Student: The target is a Streptomyces serine/threonine protein kinase, possibly just one domain: MPPEGWRRDVKTGSEVHYTSPDAAQELAAKSSLARDDLMDSWQKSEENAQQGQQYRKIRLERTTFRGHPAVVWEYTFTLQGAPWHARLLGFTVEGKSYQINTWYWPDMEAEALQTYEKVRDTFTVL
The starting design is a 94-residue minibinder: MSYSELTEEDKELYKKAFRMMIKAYNEGAEDYKKVLKDVYSEFLKHSSSKEEARELFVDRLDNFSNAAGPASFAFLRSLDGNPTYEEIVEILEQ

Folding the sequences together gives this model.
Amino acid sequence: MPPEGWRRDVKTGSEVHYTSPDAAQELAAKSSLARDDLMDSWQKSEENAQQGQQYRKIRLERTTFRGHPAVVWEYTFTLQGAPWHARLLGFTVEGKSYQINTWYWPDMEAEALQTYEKVRDTFTVL
Amino acid sequence: MSYSELTEEDKELYKKAFRMMIKAYNEGAEDYKKVLKDVYSEFLKHSSSKEEARELFVDRLDNFSNAAGPASFAFLRSLDGNPTYEEIVEILEQ
Repeated sequence: MPPEGWRRDVKTGSEVHYTSPDAAQELAAKSSLARDDLMDSWQKSEENAQQGQQYRKIRLERTTFRGHPAVVWEYTFTLQGAPWHARLLGFTVEGKSYQINTWYWPDMEAEALQTYEKVRDTFTVL
Repeated sequence: MSYSELTEEDKELYKKAFRMMIKAYNEGAEDYKKVLKDVYSEFLKHSSSKEEARELFVDRLDNFSNAAGPASFAFLRSLDGNPTYEEIVEILEQ
């Protein structure tokens, strides 16, 4: 669970968004039916991310998460003149795709990663 | 929808849509719903059917959420009821 005071927005059936009180951190958890290879999907998303300001890829790599196929996408970019650092984790379990994604201002990194790791490590696939 | 099924014209539409939304966010648009209507209109002009336009637009909203999360959340929060992407299309058609 993110810290108290975060705004929580829940969509029916698939997706939860959390926003810190100062809006300097965003976190999303989502699920869907797995249709396409996640790497291919995120490579296409990267082509569009390059239309934004100061996009810079840190990594976009296949990996494993809890023994399942996964992809990590980490990048930086600028929105409204503010720098953002993005870290996305997607993984596939039994035909369903799950994502645990965070965006944060770089000077919030320690707090954002602590929150992200807690959410990631307590995430339950049922 | 498979990315391998996208034409070059589809891909250019996707990039245009991304630029429209990111520009509006960066400039502090007064009405994000109006921006979404304008973007959806581009998909309607592009597509041979309403069903095709809906499919492409929904796919594009999902992509925007991954590639520009904080901006995407601002657009989504401008809409009542925390709609799904498909529900957003229904809202924009009214």
How does it sit?

Tutor: Binder helix 1 lies against target N48, Q51 and L79, helix 3 meets target K30, S45 and Y75, and helix 4 covers strands bearing target H17, E26 and W103. Every structure and outcome here is computed, not measured.

Student: What does binder P70→F + R77→Y do to the interaction?

Tutor: It greatly loosens the predicted interaction. P70 nestles among target E26, L79, W84 and W103, while R77 forms salt bridges with target D9 and E26. The variant cannot be placed reliably, so its contacts are unknown.

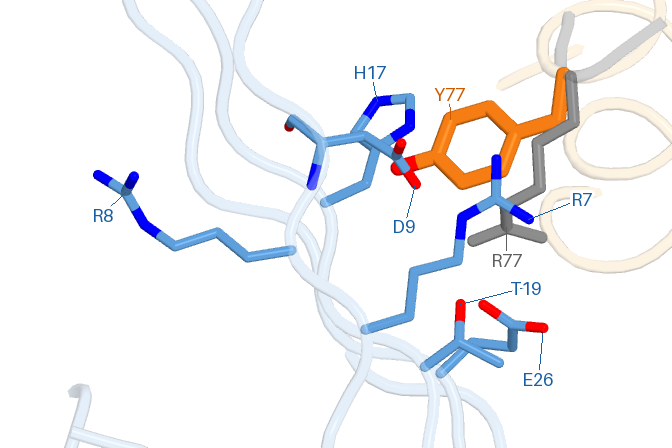
R77→Y, overlaid on the earlier pose near target R7, D9 and E26, with the old side chain gray, the new orange and target residues blue. Each close-up shows one of several predicted models, with close polar atoms joined by dashes; the text follows the consensus of the predictions, so the two can differ.

Student: Does S65→D improve or worsen binding?

Tutor: It improves predicted binding and becomes the running best. A hydrogen bond to target K30 becomes a salt bridge, which plausibly outweighs repulsion from nearby target E15.

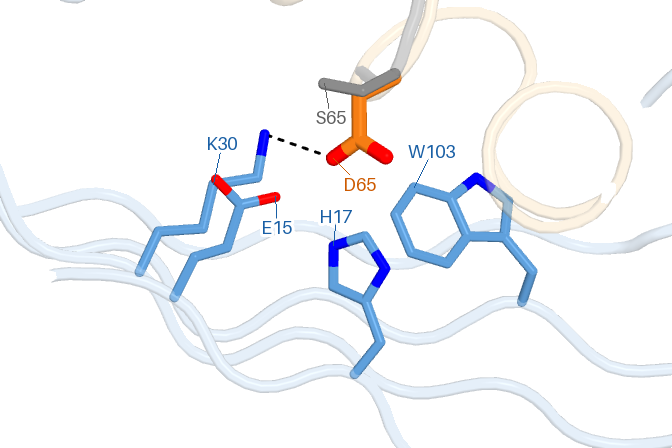
S65→D beside target E15 and K30.

Student: Does M1→L strengthen or weaken that complex?

Tutor: Neither, in the model, so it is dropped. Backbone hydrogen bonds to target D36 and K44 disappear, suggesting that they contribute little.

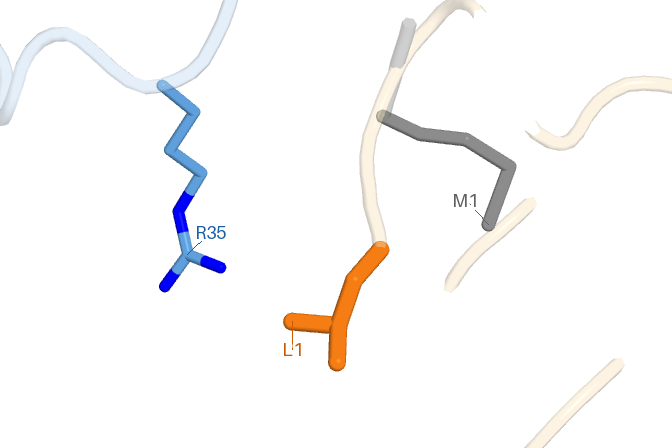
M1→L near target R35, with the old binder overlaid on the new pose.

Student: What does A67→L + L76→I do?

Tutor: It sharply loosens the modelled interaction. Binder position 76 still touches target K11. A67 fits against target S45 and A49, whereas leucine leaves the serine and reaches target N48 and W73. Its bulk may shift the helix, though neither mutation is isolated.

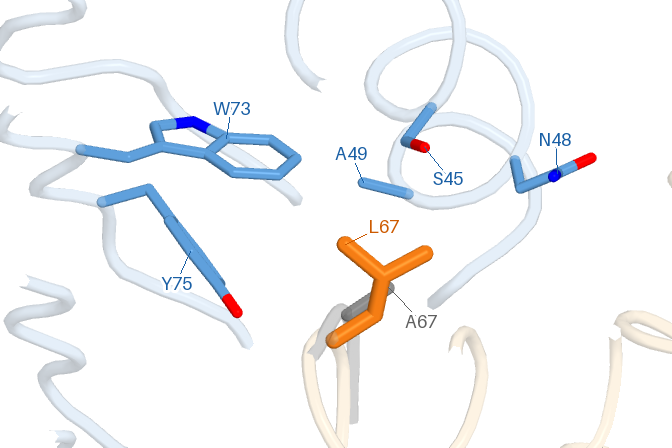
A67→L among target S45, N48, A49 and W73.

Student: Is binding better or worse with D65→E?

Tutor: It is predicted to be about the same, and D65 stays. The longer acid keeps the bridge to target K30 and adds one to target K11, while binder N66 and F73 lose some packing.

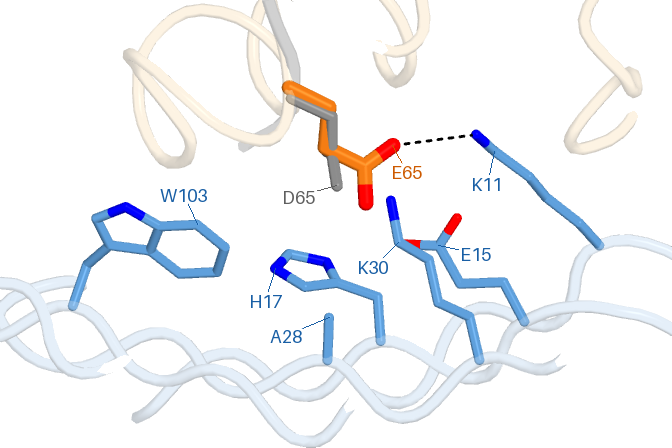
D65→E near target K11, E15 and K30.

Student: Does K15→N + A68→G strengthen or weaken the complex?

Tutor: It weakens the computed complex. Position 15 still bonds to target N48, and position 68 still only grazes the target. Glycine may make the binder loop too flexible, but these contacts don't settle the cause.

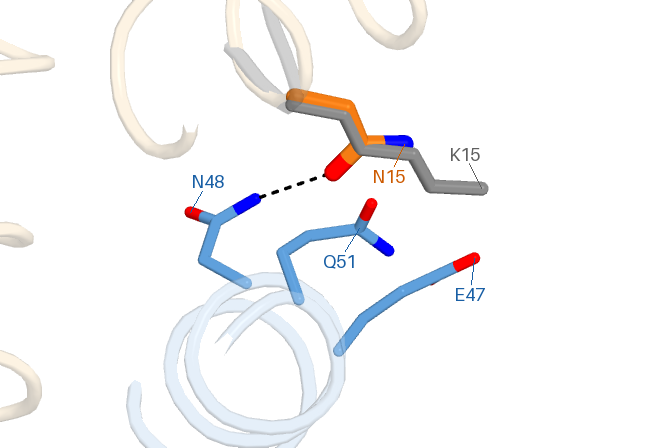
K15→N beside target E47, N48 and Q51.

Student: How does G69→L + L76→K affect the interaction?

Tutor: The prediction is much looser. Leucine presses on target W103, which glycine only brushes, and K76 trades packing against target K11 for a salt bridge to target E15. Crowding at binder position 69 could outweigh that new pair.

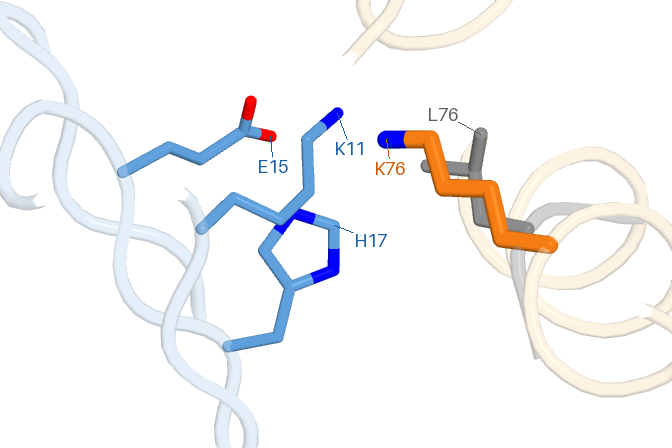
L76→K near target K11, E15 and H17.

Student: Does Y3→N + Y25→H help or hurt binding?

Tutor: Neither; it looks neutral in the model and isn't kept. Histidine preserves Y25's contacts with target L79 and Q80. Y3's contacts with target K44 and E47 vanish, so they seem dispensable.

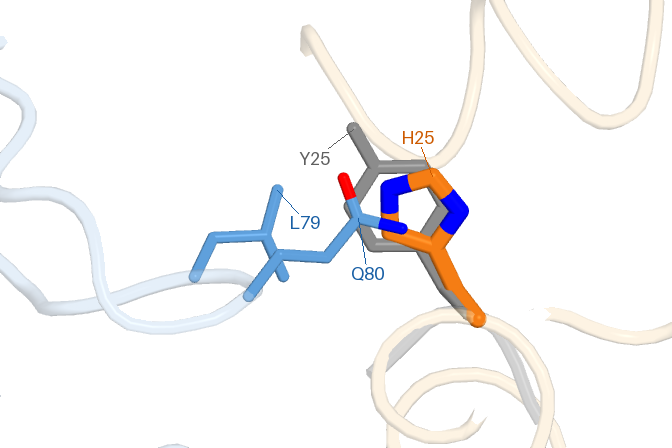
Y25→H against target L79 and Q80.

Student: Is the complex stronger or weaker with D59→G + A67→L?

Tutor: Weaker, as modelled. Glycine removes a salt bridge to target K44, and leucine again reaches target N48 and W73. Both rounds containing L67 fare poorly, which casts suspicion on it without isolating it.

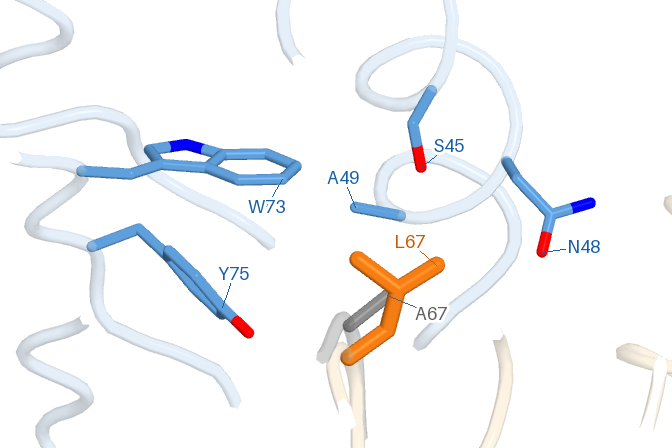
A67→L near target N48, W73 and Y75.

Student: What happens with D65→S + F73→M?

Tutor: Nothing notable; the predicted interaction holds, and the running best stands. Serine returns to hydrogen bonding with target K30. Methionine keeps target H17 and gains target D9, but loses the ring's other packing. Since serine alone fares worse than aspartate, methionine may be compensating.

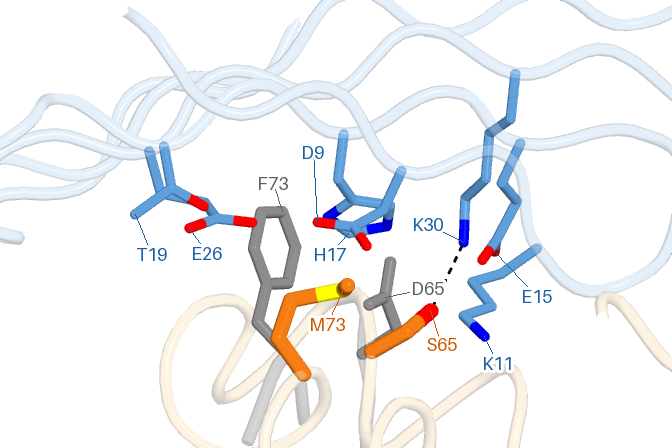
D65→S + F73→M near target D9, H17 and K30.

Student: Does M1→K + G69→Y improve or worsen binding?

Tutor: It worsens predicted binding greatly. Position 1 keeps only its backbone bond to target K44. Tyrosine adds contacts with target H17, E26 and W103, but binder I22, N66 and F73 lose packing. Again, a large residue replacing G69 may pry the surfaces apart.

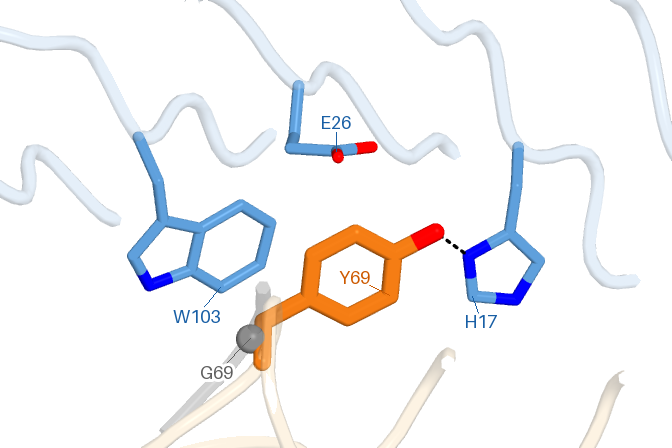
G69→Y among target H17, E26 and W103.

Student: Does K15→R + F18→D strengthen or weaken the complex?

Tutor: It weakens the modelled complex severely, although arginine gains a salt bridge to target E47. Aspartate hydrogen bonds to target N48 but loses F18's contact with target A49. A small charged group probably replaces that broad nonpolar ring poorly.

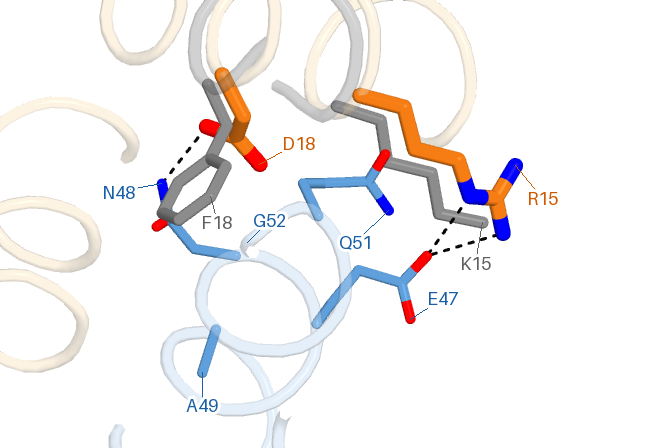
K15→R + F18→D beside target E47, N48, A49 and Q51.

Student: What does F18→R do by itself?

Tutor: It loosens the predicted interaction drastically, leaving no trustworthy placement. This single mutation implicates position 18 directly: covering target N48, A49 and Q51 seems to suit phenylalanine far better than a charged side chain.

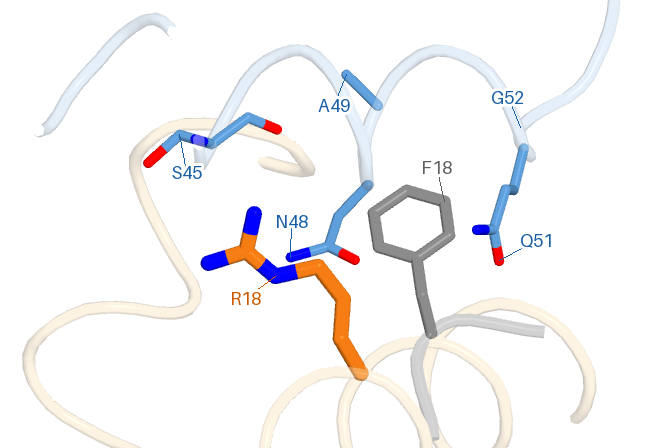
F18→R near target N48, A49 and Q51.

Student: Is Y25→F + D65→L better or worse for binding?

Tutor: Worse, by prediction. Phenylalanine retains the contacts with target L79 and Q80, while leucine offers target K30 neither a salt bridge nor a hydrogen bond. That makes position 65 the likelier cause.

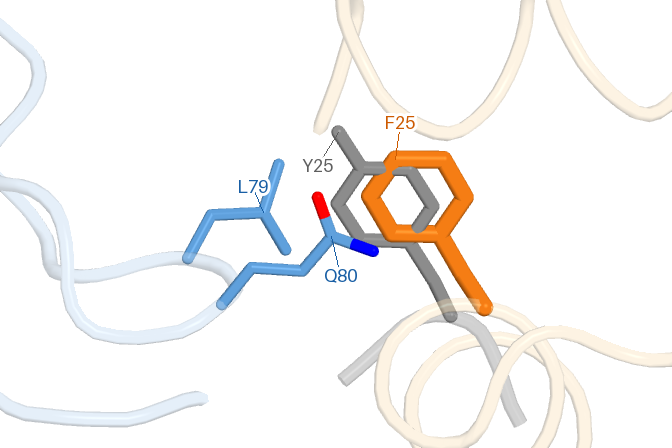
Y25→F against target L79 and Q80.

Student: Does K11→R + N63→S strengthen or weaken the complex?

Tutor: It strengthens the computed complex, and both join D65 in the running best. Binder position 11, previously without a lasting contact, now lies against target K44 despite their like charges. Serine keeps the hydrogen bond to target S45, and binder N66 swaps its bond to target K30 for bonds to target W42 and Q99. The smaller serine may let the helix settle, but either mutation could be responsible.

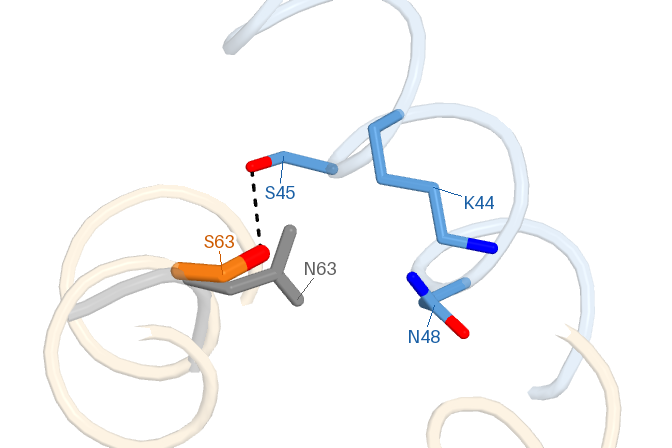
N63→S beside target K44, S45 and N48.

Student: What does R11→Y + N26→S do to the interaction?

Tutor: It loosens it in the model. Tyrosine still rests on target K44, but serine loses N26's hydrogen bond to the backbone of target Q80, perhaps because it is too short. The pair doesn't show which change matters.

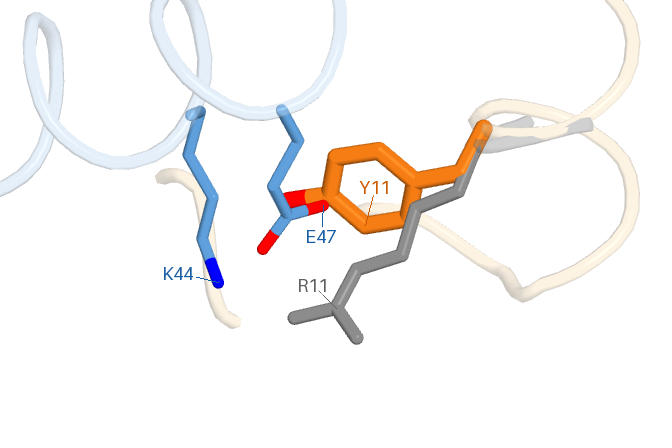
R11→Y near target K44 and E47.

Student: Does M1→L improve or worsen binding on this background?

Tutor: Neither; the prediction is again neutral, and methionine stays. The backbone bond to target D36 fades to a glancing contact.

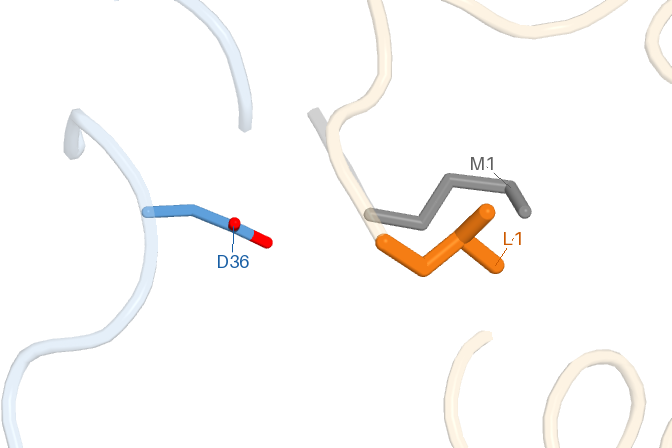
M1→L beside target D36.

Student: Is the complex stronger or weaker with M1→L + R60→Q?

Tutor: Stronger, as predicted, making this the running best. R60 hardly reaches target N48, whereas glutamine hydrogen bonds to it, as binder S63 now does too. Position 1's backbone bond moves from target D36 to target K44. Since M1→L alone is neutral, glutamine probably drives the gain, though the two could cooperate.

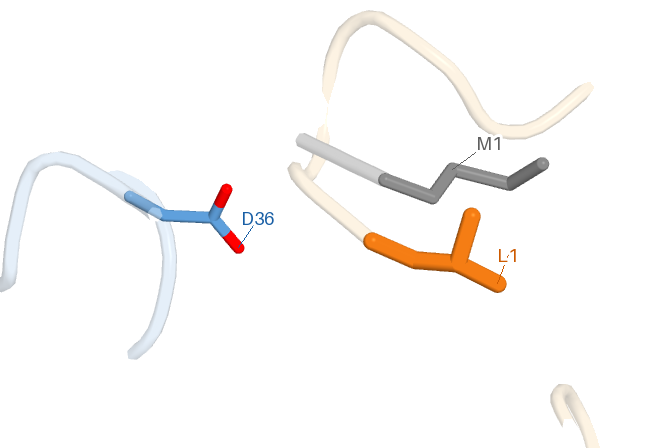
M1→L near target D36.

Student: Which design is best overall?

Tutor: The one carrying M1→L + K11→R + R60→Q + N63→S + S65→D, which is predicted to bind far better than the start, with a confidently modelled interface: LSYSELTEEDRELYKKAFRMMIKAYNEGAEDYKKVLKDVYSEFLKHSSSKEEARELFVDQLDSFDNAAGPASFAFLRSLDGNPTYEEIVEILEQ

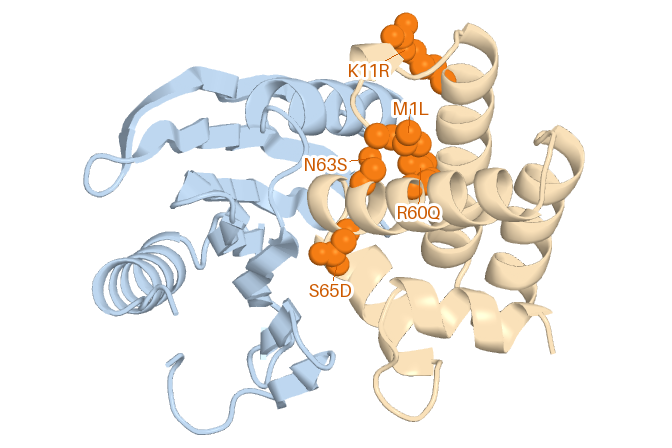
The final complex, with the target pale blue, the binder pale orange and side chains that differ from the start as orange spheres.

Student: So what does this target want from a binder?

Tutor: The predictions favor nonpolar packing surrounded by well-matched polar groups. Binder F18 covers the target helix around A49, while binder I22, Y25, P70 and A71 gather around target L79. Among polar positions, they favor an acid at binder 65 facing target K30, along with binder Q60 and S63 bonding to target N48 and S45, although those two arrive with partner mutations. The best design also keeps binder N26, D59 and R77, paired with target Q80, K44 and D9 respectively. Binder positions 1, 3, 25 and 73 appear to tolerate some change.

The clearest thing to avoid is charge at binder position 18. Paired mutations also argue against bulk at binder 67 and 69, leucine at 65, and replacing P70 and R77 together with aromatics. Extra contacts alone don't ensure better predicted binding: where the binder lies close to this target, small side chains seem to fit best.